Side-chain replacements in a minibinder for a bacterial AAA+ ATPase domain-containing protein

Our target is a bacterial AAA+ ATPase domain-containing protein: MDTMKRNLQKHILEDLPKKIVLISGPRQTGKTTISKQLCDQFDYFNYDSGEDRLAIRQKRWDRSKLLIIFDELHKMKQWKRWLKGVFDTEGIPPQILVTGSAKLDIHKRVGDSLAGRYFQYRLHPLDLKEIHQFLNVKIEDGFNTLWHCSGFPEPFLEGSRTYYRRWRRSHIDIILRQDLIDLSSVRDIESVQTLVLLLSQRTGSTVSYANLARDLDRDPNTIKRWLQLLENLYIIYRVTPYSKNVARSLKKEPKFYFYDHALIEDEGARLENIVANALKKELHFLEDTQGIKGALHYLRTKDGQELDFLVTLDGVPTHLIEVKMGDDKPAYGFRHFSKLFPDAMHFQVVKNLLRDTSLPNGLFIKQVIPWLAELSLLTK

We start from this minibinder: MNIPLLIRRLRWLIRIYEFLRDGDPDSDDGDIIYNDEGLFDGDPTIETAAEEIRETARELRRALAQ

Folding the sequences together gives this model.
């Protein structure tokens, strides 16, 4: 059995003796593999298994084990309340780890019954830092494989475009025919699959709910609901515009990006999505390991000036980032936005660039591959 | 919070303060000079921006004293 180190592994090990640990992220990112690698004395239950569901409900696990792993526990009704009862009556040991392929932190609607009893980690597909560091792969070769096969471990490690295409079809089908059906009343899977395709064609552009609704012959509120479900299932995530406050940002048209960037056929949009994914992963890492709350936004004015990304750390704008396939001329949006954010780092990252350049106005034009391999939002 | 981030935070809060004091409050789309994103409890005012500046400056001074 192959073991694969991830950057979260040591942080999870440090927290397990202290609190319940929750790991969430897209299906097939290696959550189960990481969980079973943490120690050799574990008991494992998957809520998708009928036998395991019964064992969980009857609390039939081996109390002599150091670690108990509950996979997909979020599919249990009121699972946080149930788990609170277990933790409050039994404590540690055994250490408790919960993994899930849907968002595990849904306390915004109801008070969080597990509050104070857990730490949460979000596991993403492989990125270029992890590939270089843990797989000992040259960054150019690693990027080429990411480009064609995604960061999902199975298709990445196979490295075949044909294998990835077969894997991708199965991956989406599993999520929509199992996870979506378990978490919602949605049954028109073919229309949801069409929505995913339409979104992939709009990556990097703002989304008009009305246009999507028209294309699918559906009510706009239905499209909005389906998009929220796809987010909860880690197929997509949204990026909102940076605006005066969060309420105004939520009223404006979002952009959606895919955790599987290789789904996107347009090369410029795919590159933008790879960069978005790297930024989102770094922000989640900083929050989950250090408590720094970060956000990813796009920038757009009424008159149409744009930059692809703005990063905030603890509410402070720290990075302005534009993504290009080959254009080494400063993007027009820097003319406006650099003045608004003079203390942020200003990067234009370019896939086909001969060499890095630093301009007198503080703009860095960088080759994207080394930039991704060295990405560190705190030190730059 | 590390020292470079504290310095960026202080500069950003000062820009927010100056915008609240001198800026155009009617600039509401795409104009993004001040955003509360967890920096403030509610919408920022001149008074709350000034208090956050003072608190961030105290925090920075403590960090530099180590």
């Amino acid at each position: 059995m192959d073991t694969m180190k991830r950057n979260l592994q040591k942080h999870i090990l440090e927290d397990l003796p202290k609190k319940i640990v929750l790991i969430s992220g897209p299906r097939q990112t290696g959550k189960t593999t990481i969980s079973k690698q943490l120690c050799d004395q574990f008991d494992y239950f998957n809520y998708d298994s009928g036998e395991d569901r019964l064992a969980i409900r009857q609390k039939r696990w081996d109390r002599s084990k150091l670690l108990i792993i509950f996979d997909e526990l979020h599919k249990m009704k009121q699972w946080k309340r149930w788990l609170k009862g277990v933790f409050d009556t039994e404590g540690i040991p055994p250490q408790i780890l919960v993994t899930g392929s849907a968002k595990l932190d849904i306390h915004k609607r109801v008070g969080d019954s597990l509050a104070g009893r857990y730490f949460q980690y979000r596991l993403h597909p492989l990125d270029l830092k992890e590939i270089h560091q843990f797989l000992n792969v040259k960054i150019e070769d690693g990027f080429n494989t990411l480009w064609h096969c995604s960061g999902f471990p199975e298709p990445f490690l196979e490295g075949s475009r044909t294998y990835y295409r077969r894997w991708r079809r199965s991956h989406i089908d599993i999520i929509l025919r199992q996870d979506l059906i378990d978490l919602s009343s949605v049954r028109d899977i073919e229309s949801v699959q069409t929505l995913v395709l339409l979104l992939s064609q709009r990556t990097g552009s703002t989304v008009s709910y009305a246009n999507l609704a028209r294309d699918l012959d559906r009510d706009p509120n239905t499209i909005k609901r389906w998009l929220q479900l796809l987010e909860n299932l880690y197929i997509i995530y949204r990026v909102t515009p940076y605006s005066k406050n969060v309420a105004r940002s939520l009223k404006k048209e979002p952009k959606f990006y895919f955790y599987d960037h290789a789904l996107i056929e347009d090369e410029g949009a795919r590159l933008e999505n790879i960069v978005a994914n790297a930024l989102k992963k770094e922000l989640h890492f900083l929050e989950d390991t250090q408590g720094i709350k970060g956000a990813l936004h796009y920038l757009r004015t009424k008159d149409g000036q744009e930059l692809d990304f703005l990063v905030t750390l603890d509410g402070v704008p720290t990075h302005l980032i534009e993504v290009k396939m080959g254009d080494d001329k400063p993007a027009y949006g820097f003319r406006h936005f650099s003045k608004l954010f003079p203390d942020a780092m200003h990067f234009q990252v370019v896939k086909n660039l001969l060499r890095d350049t630093s301009l007198p106005n503080g703009l860095f034009i960088k080759q994207v591959i080394p930039w991704l391999a060295e990405l560190s939002l705190l030190t730059k | 919070m590390n020292i470079p981030l504290l310095i960026r935070r202080l500069r950003w809060l000062i820009r927010i303060y100056e915008f609240l004091r001198d800026g155009d409050p009617d600039s509401d789309d795409g104009d993004i000079i001040y955003n509360d994103e967890g920096l403030f409890d509610g919408d920022p005012t001149i008074e709350t921006a000034a208090e956050e500046i003072r608190e961030t400056a105290r925090e920075l001074r403590r960090a530099l004293a180590q």

Every structure and binding outcome here is a prediction from modeled complexes, and none is a measurement.

With valine in place of the binder's Arg15, predicted binding is worse than that of the template, our best design so far. From helix 1, the arginine hydrogen-bonds to the target backbone at Lys339 and Leu340 and rests against Pro342. Valine's short side chain cannot make such bonds, a plausible cause, though this candidate cannot be placed reliably on the target.

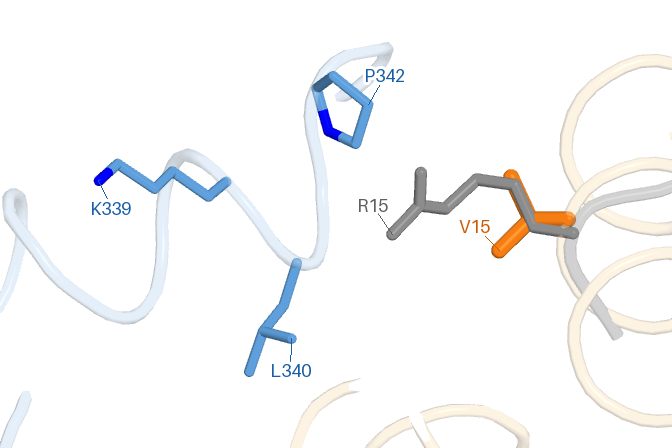
Valine (orange) replaces binder Arg15 (gray), with target Lys339, Leu340 and Pro342 in blue. Only one of the repeated predictions is pictured each time, with dashes for its possible hydrogen bonds; the text follows the consensus of the predictions, so the two can differ.

We next put alanine in place of Arg8, and predicted binding improves. This helix 1 position gives up a hydrogen bond to the backbone of target Lys380 and now only grazes Val316. Elsewhere, binder Asp28 gains a salt bridge to target Lys302, so the benefit may be indirect. This candidate becomes the template.

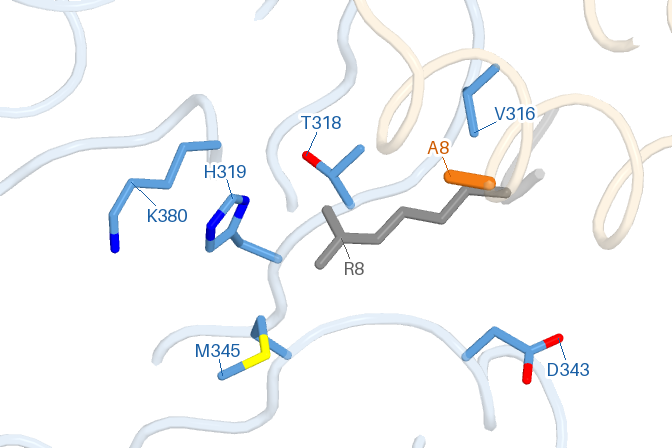
Alanine replaces binder Arg8, near target Val316 and Lys380.

For histidine in place of Trp12, the computed verdict is destabilizing. The tryptophan, on helix 1, lies against target Val316, Pro317 and Phe341, while histidine keeps only Pro317. A smaller, more polar ring probably covers this hydrophobic patch less well, despite new contacts elsewhere. We keep tryptophan.

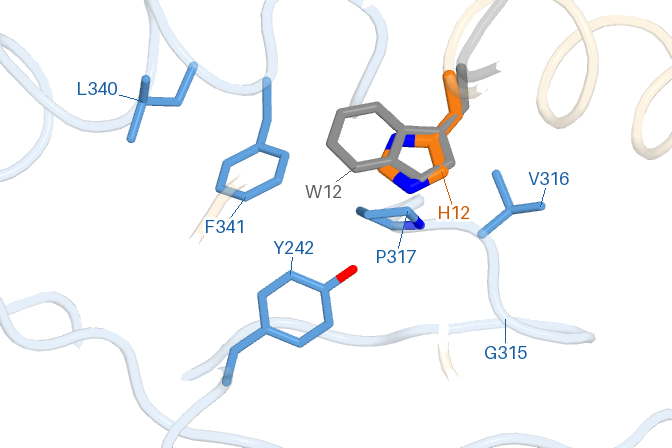
Histidine replaces binder Trp12, near target Val316, Pro317 and Phe341.

Phenylalanine in place of Ile32 is predicted to stabilize the complex. From helix 2, isoleucine touches target Tyr242, Leu340 and Phe341. The ring lets go of Phe341, keeps the others, and adds Leu299, Thr301 and Phe337, apparently filling this largely hydrophobic site more fully. We carry it forward.

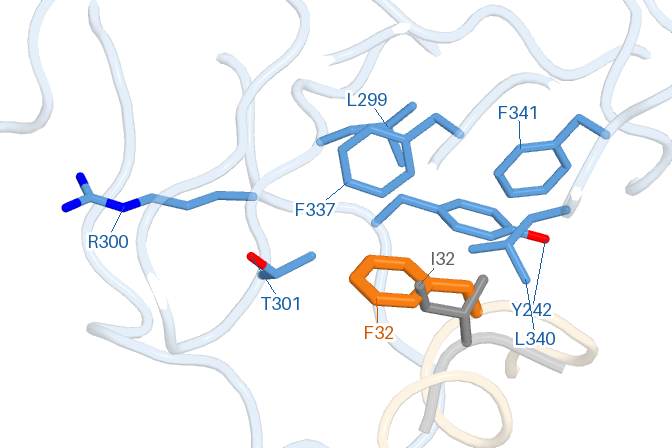
Phenylalanine replaces binder Ile32, among target Tyr242, Leu299, Phe337 and Leu340.

With methionine in place of Arg9, the modeled complex seems far more loosely bound. The arginine, on helix 1, leans on target Val316, which hardly explains so large a loss. The candidate has no dependable binding position for us to inspect, and arginine stays.

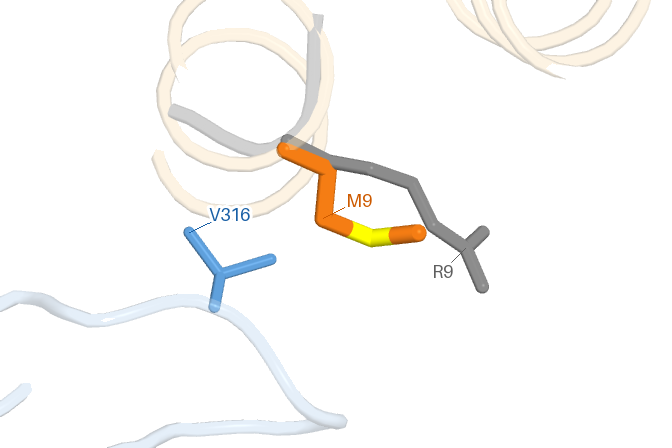
Methionine replaces binder Arg9 beside target Val316, overlaid on the template's pose.

With glutamine in place of Asp26 and tyrosine in place of Asn35, the interface is expected to weaken. Both sit in binder loops. Position 26 has no lasting target contact either way, while position 35 trades target Tyr242 and Lys244 for Asn245. Other contacts go too, including binder Asp28's salt bridge. We cannot divide the blame from this candidate, and keep neither replacement.

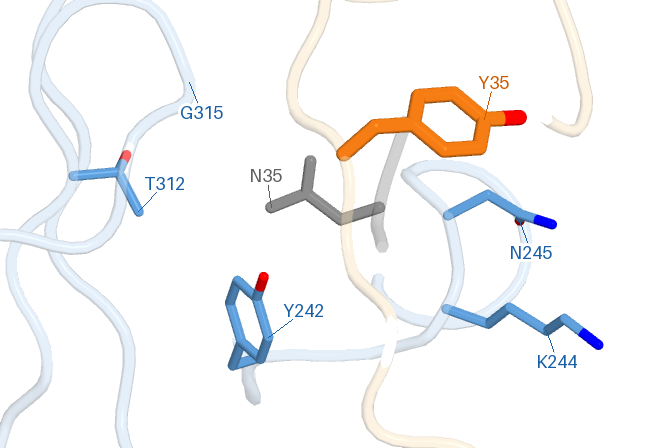
Tyrosine replaces binder Asn35, near target Tyr242, Lys244 and Asn245.

Predicted binding with arginine in place of Phe32 is worse than the template's. The ring's packing against target Tyr242, Leu299, Thr301, Phe337 and Leu340 gives way to a faint touch on Lys244. A charged side chain seems poorly suited to this site, so phenylalanine remains.

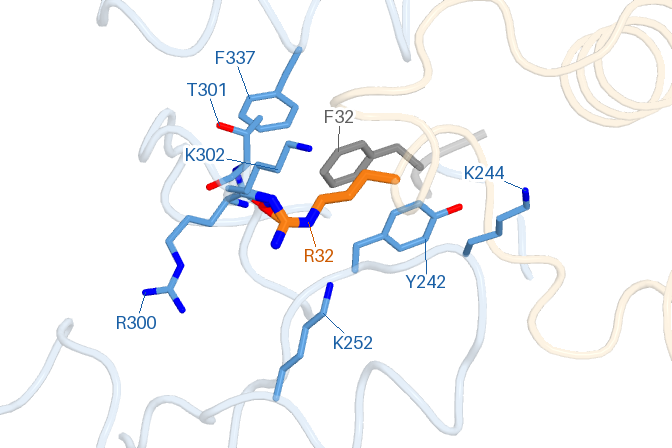
Arginine replaces binder Phe32, near target Tyr242, Lys244 and Phe337.

Now we put tyrosine in place of Asn35 on its own, and computed binding suffers. Tyrosine still touches target Lys244, and a backbone hydrogen bond takes over from packing against Tyr242. But binder Asp28, Asp29 and Asp31 lose their contacts with target Lys302, Leu340 and Lys244, respectively. The bulkier loop residue may displace helix 2, and we keep asparagine.

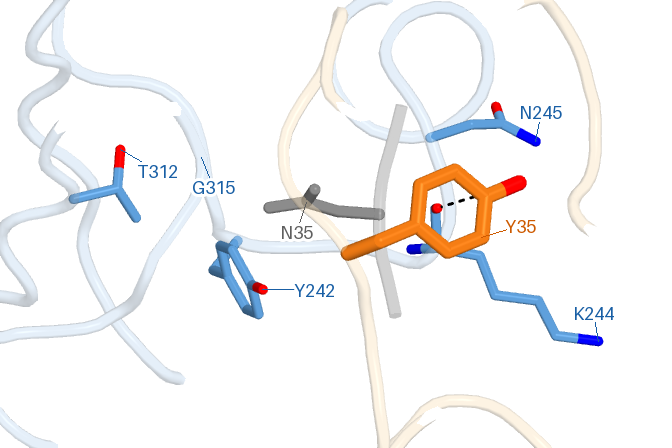
Tyrosine alone replaces binder Asn35, near target Tyr242 and Lys244.

For arginine in place of Asp36, the prediction is neutral. This loop aspartate only brushes target Lys244, and arginine finds no regular partner, which may be why reversing the charge matters so little. The template stands.

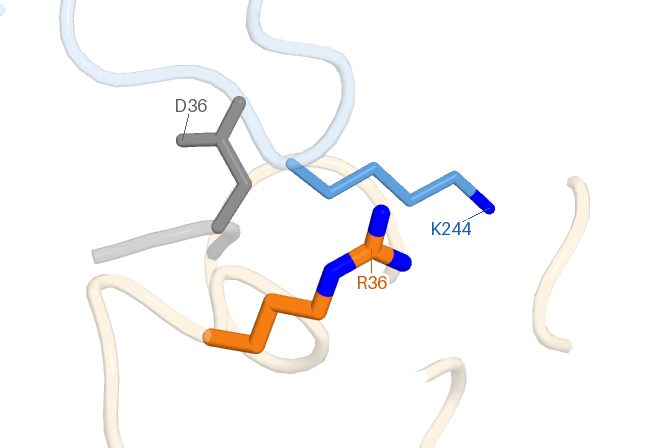
Arginine replaces binder Asp36, beside target Lys244.

Glutamate in place of Asp28 stabilizes the modeled complex. The aspartate, on helix 2, forms a salt bridge with target Lys302. Glutamate pairs with target Lys251 instead, lies against Thr301 and Lys302, and hydrogen-bonds to the Lys302 backbone. Its extra methylene probably supplies the reach. Binder Asp26 and Asp31 also gain contacts, and this becomes our template.

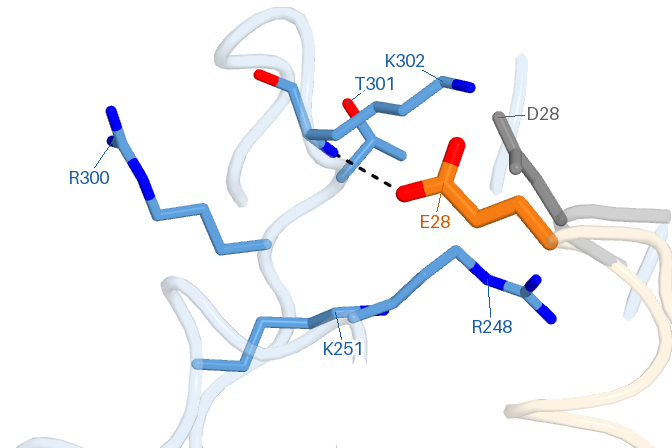
Glutamate replaces binder Asp28, near target Lys251, Thr301 and Lys302.

With threonine in place of Asn2 and phenylalanine in place of Ile33, the predicted complex seems more loosely bound. Near the binder's N-terminus, threonine nearly loses asparagine's contact with target Leu378. On helix 2, either residue at 33 meets target Leu340, though neighboring binder Phe32 trades target Thr301 for Phe341. Either replacement could be responsible, and both are dropped.

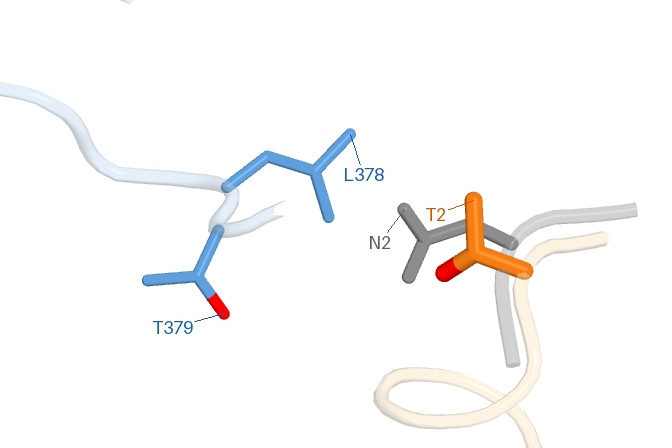
Threonine replaces binder Asn2, near target Leu378 and Thr379.

With glutamate in place of Asp29, the interface is expected to become weaker. This helix 2 position still touches target Leu340 but loses its hydrogen bond to His336, and binder Glu28 loses hold of target Lys302. The lengthening that helps next door seems here to misplace the carboxylate. Aspartate stays.

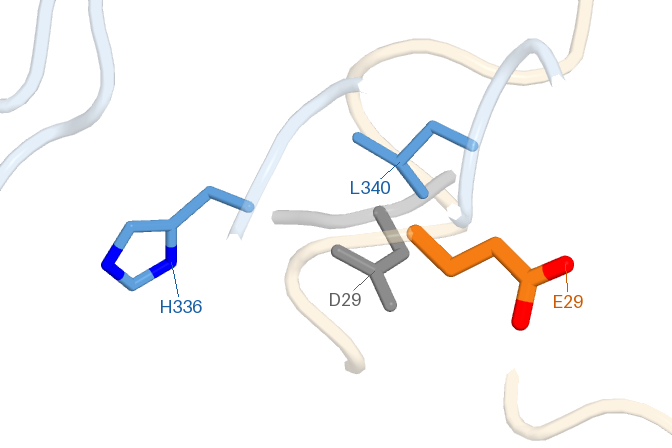
Glutamate replaces binder Asp29, near target His336 and Leu340.

Computed binding with valine in place of Leu5 is far worse than the template's. From helix 1, leucine nestles against target Leu313 and Leu378, whereas valine meets Asp314 instead. Binder Asn2, Arg15 and Phe32 also lose contacts, suggesting that leucine's hydrophobic reach helps seat the whole binder. We keep it.

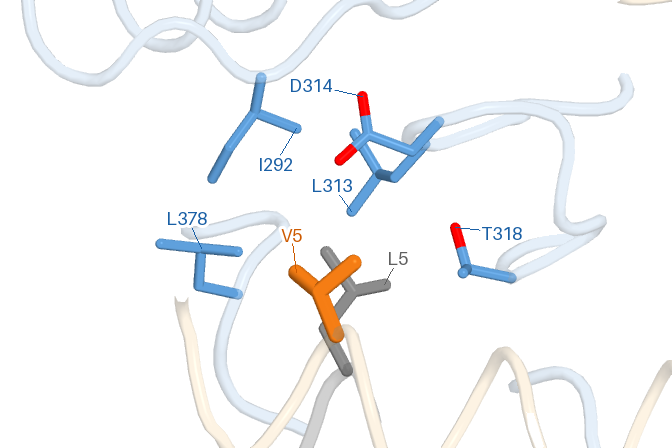
Valine replaces binder Leu5, near target Leu313, Asp314 and Leu378.

We put serine in place of Pro4 and leucine in place of Tyr34, and predicted binding is enhanced. Early in helix 1, proline rests on target Thr379 and Lys380, while serine hydrogen-bonds to both backbone and side chain of Thr379. On helix 2, position 34 only skims target Lys244 either way. The new bonds are a plausible explanation, but neither replacement is tested alone. Both join the template.

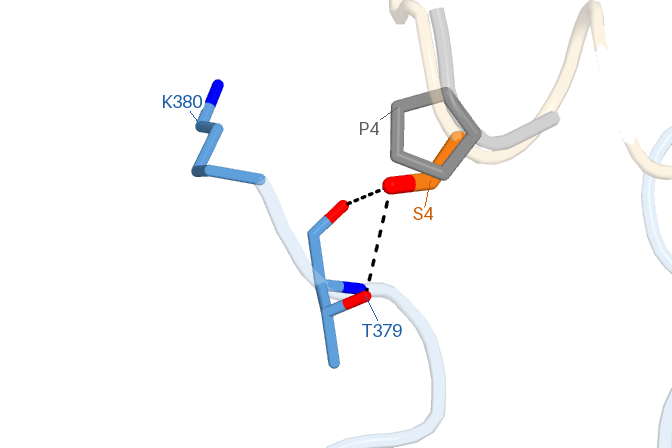
Serine replaces binder Pro4, near target Thr379 and Lys380.

For phenylalanine in place of Asp43, the computed verdict is neutral. This loop position loses a salt bridge to target Lys244, and the ring makes no persistent contact. That bridge apparently contributes little, as is common for exposed charge pairs. The template is unchanged.

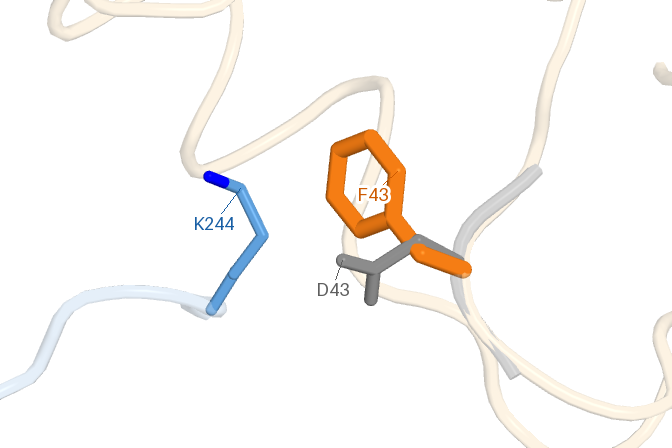
Phenylalanine replaces binder Asp43, beside target Lys244.

Our best design overall carries Ser4, Ala8, Glu28, Phe32 and Leu34, and is predicted to bind far better than the start: MNISLLIARLRWLIRIYEFLRDGDPDSEDGDFILNDEGLFDGDPTIETAAEEIRETARELRRALAQ

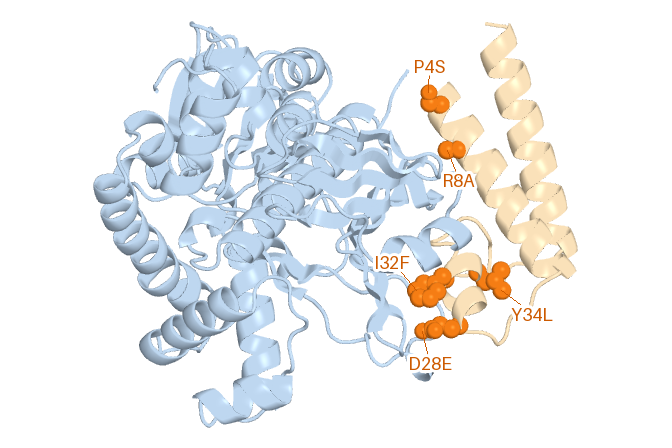
The whole complex shows the target in pale blue and the binder in pale orange, with side chains that differ from the start as orange spheres.

So what does this target want? The predictions favor large hydrophobic side chains at binder positions 5, 12 and 32: leucine against target Leu313, tryptophan over Val316, Pro317 and Phe341, and phenylalanine among Tyr242, Leu299, Phe337 and Leu340.

Around these, they favor polar side chains of suitable length: binder Arg15 reaching the target backbone at Lys339 and Leu340, binder Glu28 at target Lys302, and binder Asp29 at target His336. They also favor keeping the binder's Arg9 and Asn35, and adopting Ala8 and the pairing of Ser4 with Leu34. Binder positions 36 and 43 tolerate the replacements tried.

On the same predictions, we would avoid smaller side chains at binder positions 5, 12 and 15, methionine at 9, a longer acid at 29, a positive charge at 32, a bulky ring at 35, and the combination of Thr2 with Phe33.